Target, a bacterial acyl carrier protein: MADDIERKVIDLIARKKKLDPASVTLDSTFERLGVDSLDAADLLFTFEDDFGIVVPDEVATSMRSVGQVVDGLRRLLSTRAEAD
Starting binder, an antibody Fv (heavy-chain then light-chain variable domain): VH: EVQLQESGPSLVKPSQTLSLTCSVTGDSSTSGPISWIRKFPGNKLEYMGYIYYADLTAYHPSLKSRISITRDTSKNQYYLQLNSVTTEDTATYYCARRRLSYWGQGTSVTVSS VL: DIVLTQSPATLSVTPGDSVSLSCRASQSVDDELHWYQQKSHESPRLLIKYASTLESGIPSRFSGSGSGTDFTLSINSVETEDFGMYFCQQYELHPYTFGGGTKLEIK

Acyl carrier protein is a small acidic protein that ferries growing acyl chains on a cofactor attached to a conserved serine, here S37. Residues are numbered sequentially along each chain. All structures and outcomes below were computed, not measured, so every statement about binding is a prediction drawn from a model.

The site on the target was mostly helical. Acidic residues (D42, E48, D49, D50, D57) surrounded a greasy strip made by L38, A41, L44 and F45, and two basic residues, R15 and K16, lay at one edge. In the starting model, heavy-chain Y50, Y52 and Y53 covered the strip, while heavy-chain R71 and R99 paired with D57 and D49. The light chain set D30 and E92 against the basic edge, K49 against D49, and H94 and Y96 against D42.

### Step 1: light-chain D30K

Light-chain D30, in CDR-L1, was changed to lysine. The D30K variant's predicted affinity for the target decreased. D30 had packed against the target's R15 and formed a salt bridge with it. K30 still packed there, but the salt bridge was gone, probably because two positive charges repel. Further light-chain contacts also disappeared: the salt bridges from K49 to D49 and from E92 to K16, and the hydrogen bond from Y91's backbone to K16. The starting design remained the current lead.

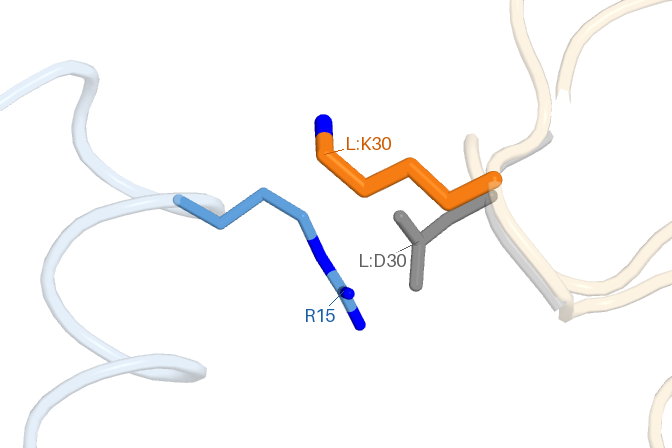
Close-up of light-chain D30K, with the old side chain in gray, the new one in orange and the target's R15 in blue. Here and below, any dashes link polar atoms that lie close in one sampled model; the discussion ignores those that don't recur across predictions.

### Step 2: heavy-chain Y53I

This substitution replaced a CDR-H2 tyrosine with isoleucine. Predicted affinity after Y53I stood below that of the current lead. Y53 had lain across the target's A41, L44, D57, A60 and T61. I53 kept D57 and A60, added V55, and lost the rest, plausibly because it is smaller than tyrosine. The backbone of neighboring heavy-chain A54 gained a hydrogen bond to D57, while light-chain K49 and E92 lost salt bridges to D49 and K16. Y53 was retained.

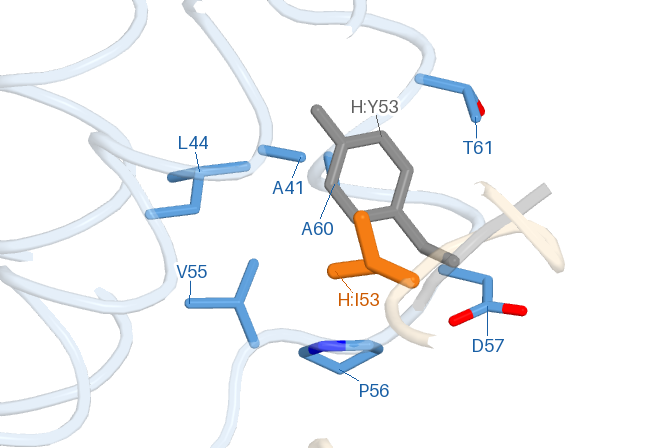
Close-up of heavy-chain Y53I with the target's A41, L44, V55, P56, D57, A60 and T61.

### Step 3: heavy-chain Y52N

Next to Y53 in CDR-H2, Y52 became asparagine. When Y52N was modeled, the complex with the target was strongly destabilized. Y52 had packed on the target's A41, L44, F45 and E48, with a hydrogen bond to E48. The model gave no trustworthy placement for N52, so its new contacts cannot be read. A likely reason for the large drop is that a small polar side chain cannot replace an aromatic ring over this greasy surface. The lead did not change.

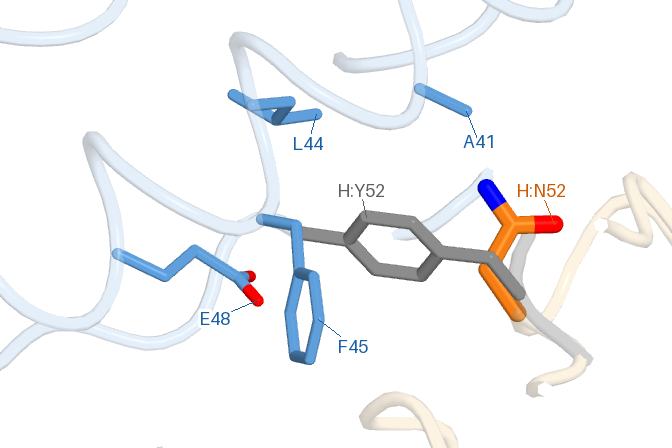
Close-up of heavy-chain Y52N, the variant laid onto the earlier design's pose, with the target's A41, L44, F45 and E48.

### Step 4: heavy-chain S29T

S29, in CDR-H1, was exchanged for threonine, a close relative with one extra methyl group. The model suggested that S29T left affinity for the target about where it was. S29 had rested against the target's V54, and T29 held no lasting contact with the target. The small contact with V54 therefore seems to have contributed little. With no gain predicted, S29 stayed in the lead.

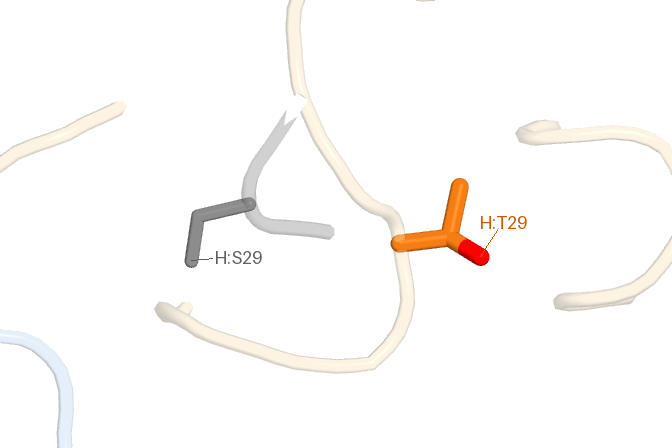
Close-up of heavy-chain S29T, the old binder laid onto the new pose, with no target residue close enough to be drawn.

### Step 5: heavy-chain S29I

The same CDR-H1 position was then given isoleucine, a larger and fully nonpolar side chain. Looking at S29I, the predicted binding verdict was neutral. The serine's contact with the target's V54 vanished again, and I29 found no stable partner. Light-chain K49 also lost its salt bridge with D49, yet the ranking barely moved. Neither the added bulk nor the added greasiness appeared to matter at a position with so little target within reach. S29 was kept.

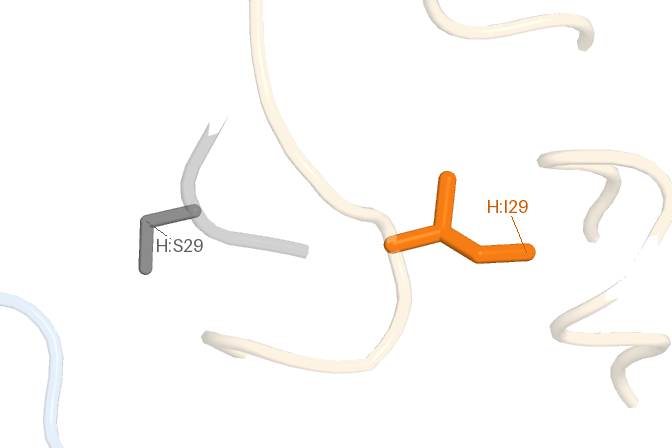
Close-up of heavy-chain S29I, the old binder laid onto the new pose, with no target residue close enough to be drawn.

### Step 6: heavy-chain A58Y

A58, late in CDR-H2, was replaced by tyrosine. Model output for A58Y: improved binding to the target. The alanine had made only marginal contact with the target's L38, whereas Y58 packed firmly against it. A large aromatic side chain probably covers this leucine better than a methyl group can. Elsewhere, light-chain E32 gained a salt bridge with R15. A58Y was carried forward, and the design containing it became the current lead.

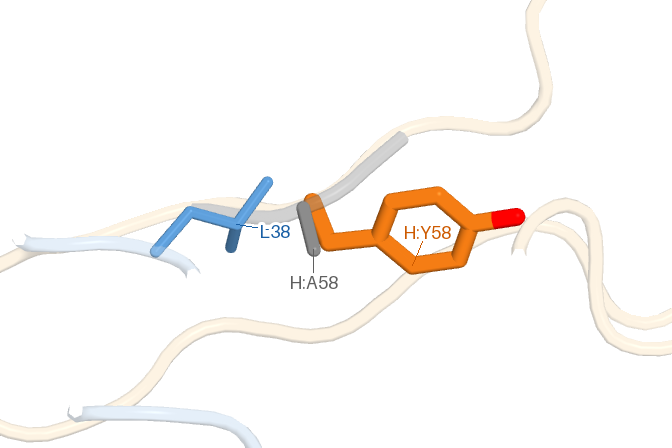
Close-up of heavy-chain A58Y with the target's L38.

### Step 7: heavy-chain Y53I + light-chain D31N

Y53I was tried again on the new lead, joined by D31N in CDR-L1. The double variant's predicted affinity for the target decreased. In this lead, heavy-chain Y53 also hydrogen-bonded to the backbone of the target's A41; I53 lost that bond and kept packing only on D57 and A60. Light-chain D31 had formed a salt bridge with R15, which N31, lacking the charge, merely grazed. Light-chain E32 lost its salt bridge with R15 too, and heavy-chain Y52 its hydrogen bond to L44's backbone. Light-chain Y50 gained packing on D49. The pair cannot be separated here, and neither substitution was kept.

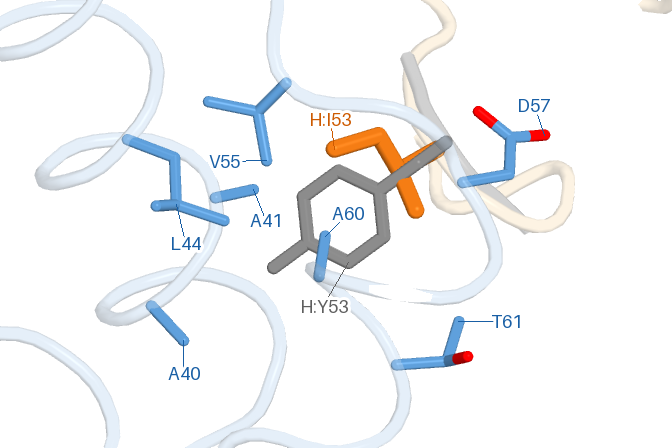
Close-up of heavy-chain Y53I from the double variant, with the target's A40, A41, L44, V55, D57, A60 and T61.

### Step 8: heavy-chain Y53I

Here Y53I was placed alone on the lead carrying Y58. Predicted affinity after Y53I stood far below that of the current lead. The tyrosine's hydrogen bond to the backbone of A41 was lost, as was its packing on A41, L44 and T61; I53 touched only D57 and A60. Isoleucine has no hydroxyl and no ring, which may explain both losses. Y53 stayed.

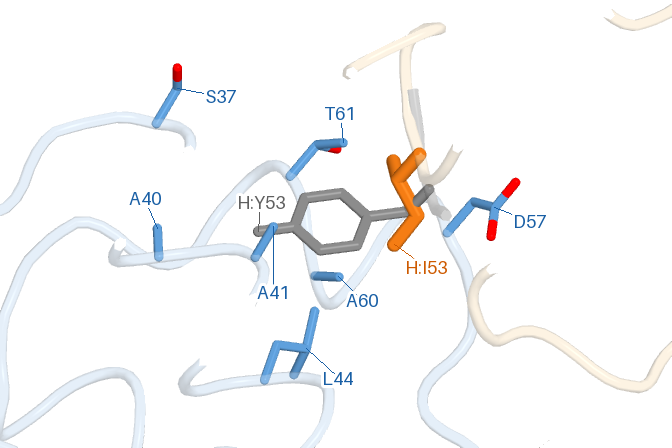
Close-up of heavy-chain Y53I with the target's S37, A40, A41, L44, D57, A60 and T61.

### Step 9: heavy-chain Y53I + light-chain D30Y

Y53I was now paired with a CDR-L1 change, D30Y. When the pair was modeled, the complex with the target was destabilized. Heavy-chain I53 again reached only D57 and A60, without the hydrogen bond to A41's backbone. Light-chain Y30 kept packing on R15 but gave up the salt bridge of D30. Heavy-chain Y52 also lost its hydrogen bond to L44's backbone. The result resembles the other Y53I trials, but it does not show what D30Y does by itself. The lead was unchanged.

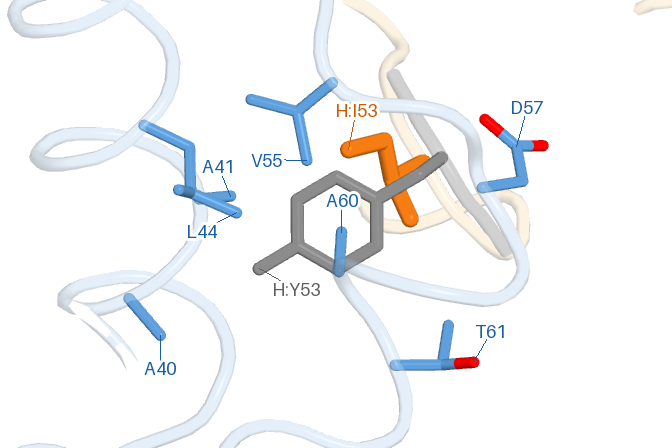
Close-up of heavy-chain Y53I from the pair with light-chain D30Y, with the target's A40, A41, L44, V55, D57, A60 and T61.

### Step 10: light-chain H94W

H94, in CDR-L3, was swapped for tryptophan. The model suggested that H94W left affinity for the target much lower than before. H94 had packed on the target's L38 and hydrogen-bonded to D42. W94 could not be placed reliably, so its contacts are unknown. Its bulk may simply not fit where histidine did. H94 was retained.

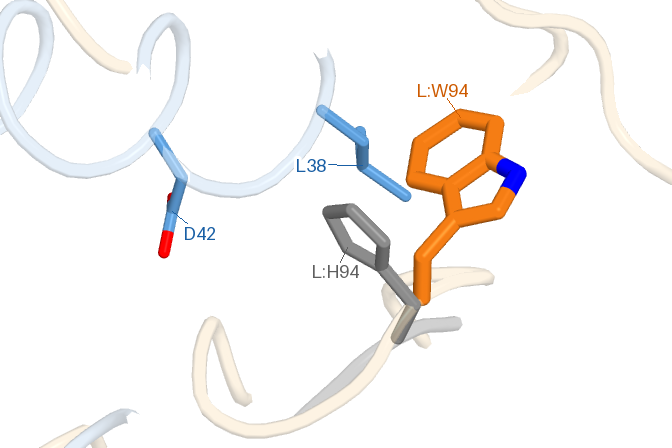
Close-up of light-chain H94W with the target's L38 and D42.

### Step 11: light-chain H94L

Leucine was tried at the same CDR-L3 position. Looking at H94L, the predicted binding verdict was unfavorable. L94 kept neither the packing on L38 nor the hydrogen bond to D42, a bond its nonpolar side chain cannot make. Three heavy-chain hydrogen bonds went as well: Y50 to D42, Y52 to the backbone of L44, and Y53 to the backbone of A41. The histidine stayed in the lead.

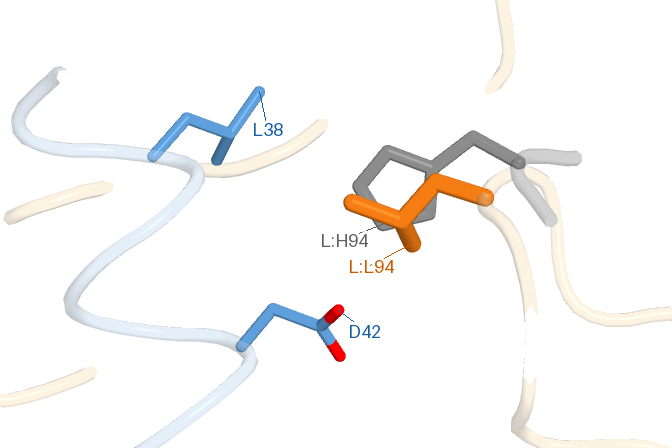
Close-up of light-chain H94L with the target's L38 and D42.

### Step 12: heavy-chain P33A + heavy-chain Y53L

This step joined P33A in CDR-H1 with Y53L in CDR-H2. Model output for the pair: impaired binding to the target. A33 still packed on the target's F45, as P33 had. L53 held D57 and T61 but lost A41, L44, A60 and the hydrogen bond to A41's backbone. Hydrogen bonds from heavy-chain Y50 to D42, and from Y52 to E48 and L44's backbone, were missing too. Leucine, like isoleucine, lacks tyrosine's ring and hydroxyl, though P33A may have shared in the loss. Both were dropped.

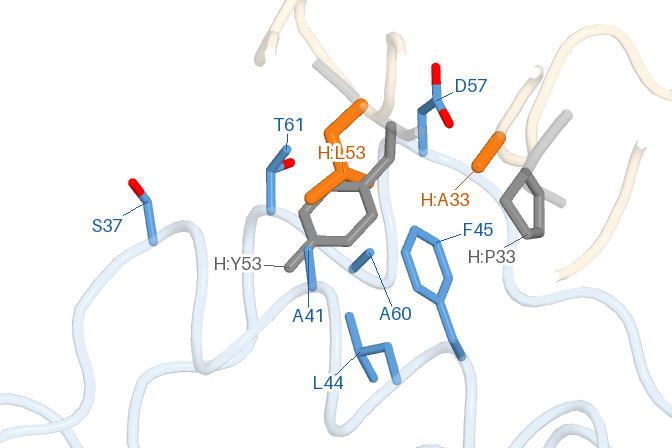
Close-up of heavy-chain P33A and Y53L with the target's S37, A41, L44, F45, D57, A60 and T61.

### Step 13: heavy-chain P33Y + heavy-chain R98Q

P33 in CDR-H1 became tyrosine while R98 in CDR-H3 became glutamine. The double variant's predicted affinity for the target decreased. Y33 and Q98 both packed on F45; R98 had previously only brushed D49 and V54. Heavy-chain Y50, however, lost its packing on F45 and its hydrogen bond to D42, and Y52 lost its bond to L44's backbone. The backbone of A54 gained a hydrogen bond to D57. Crowding around F45 may have displaced Y50, but the two substitutions cannot be told apart. The lead stood.

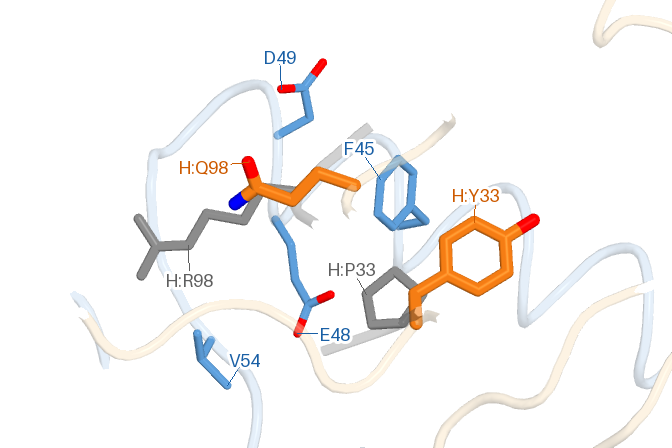
Close-up of heavy-chain P33Y and R98Q with the target's F45, E48, D49 and V54.

### Step 14: heavy-chain L56I + light-chain D30Y

L56I, in CDR-H2, was combined with D30Y in CDR-L1. Predicted affinity after the pair stood above that of the current lead. Heavy-chain L56 had packed only on the target's S37; I56 packed on S37, L38 and A41. Light-chain Y30 kept its packing on R15 without D30's salt bridge. Light-chain E32 lost its salt bridge with R15, and light-chain Y50 its hydrogen bond to D50. The wider nonpolar contact of I56 may have outweighed these losses, but the shares of the two substitutions are unknown. Both were carried forward in a new lead.

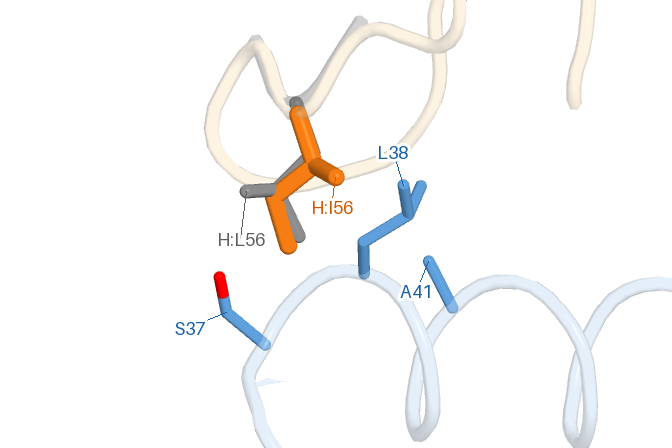
Close-up of heavy-chain L56I with the target's S37, L38 and A41.

### Step 15: light-chain K49Y

K49, a light-chain framework residue, was changed to tyrosine. When K49Y was modeled, the complex with the target was destabilized. K49 had formed a salt bridge with D49; Y49 packed on G52 instead. Heavy-chain R99 gained packing on G52 but lost F45, Y58 came off L38, and S31 lost its hydrogen bond to D57. Light-chain E32 regained its salt bridge with R15 but sat near the like-charged D50. Removing a positive charge from an acidic patch is a plausible cause. K49 was kept.

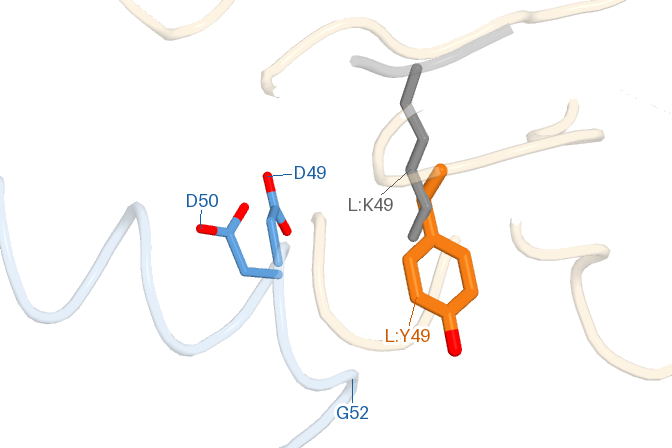
Close-up of light-chain K49Y with the target's D49, D50 and G52.

### The best design

The best design was the lead from step 14, with heavy-chain A58Y and L56I and light-chain D30Y. It was predicted to bind far better than the starting design.

Final binder, heavy-chain then light-chain: VH: EVQLQESGPSLVKPSQTLSLTCSVTGDSSTSGPISWIRKFPGNKLEYMGYIYYADITYYHPSLKSRISITRDTSKNQYYLQLNSVTTEDTATYYCARRRLSYWGQGTSVTVSS VL: DIVLTQSPATLSVTPGDSVSLSCRASQSVYDELHWYQQKSHESPRLLIKYASTLESGIPSRFSGSGSGTDFTLSINSVETEDFGMYFCQQYELHPYTFGGGTKLEIK

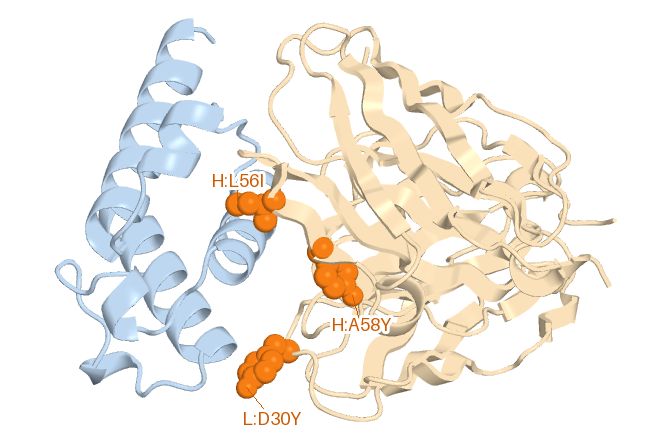
The whole final complex, target in pale blue and binder in pale orange, with the side chains that differ from the start as orange spheres.

### What this target wants from a binder

The predictions favor a heavy-chain CDR-H2 that lays aromatic rings over the strip from L38 to F45. Y53 is the best supported: isoleucine was predicted to be worse both times it was tried alone, and every combination replacing Y53 with isoleucine or leucine also fell. Y52 looks just as important, though only asparagine was tested. Tyrosine suits position 58, against L38. Isoleucine at 56 is promising, but it was tested only alongside light-chain D30Y.

On the light chain, the predictions favor histidine at 94, near L38 and D42, over tryptophan or leucine, and lysine at 49 over tyrosine, facing D49. Near R15, lysine at position 30 is best avoided. Tyrosine there appeared in one better pair and one worse pair, so its own effect remains open.

Heavy-chain S29 seems tolerant but offers little to gain. Changes at heavy-chain P33 came only in losing pairs, so caution is sensible there. Heavy-chain R71 and R99 face acidic residues and suit them by charge, but neither was varied.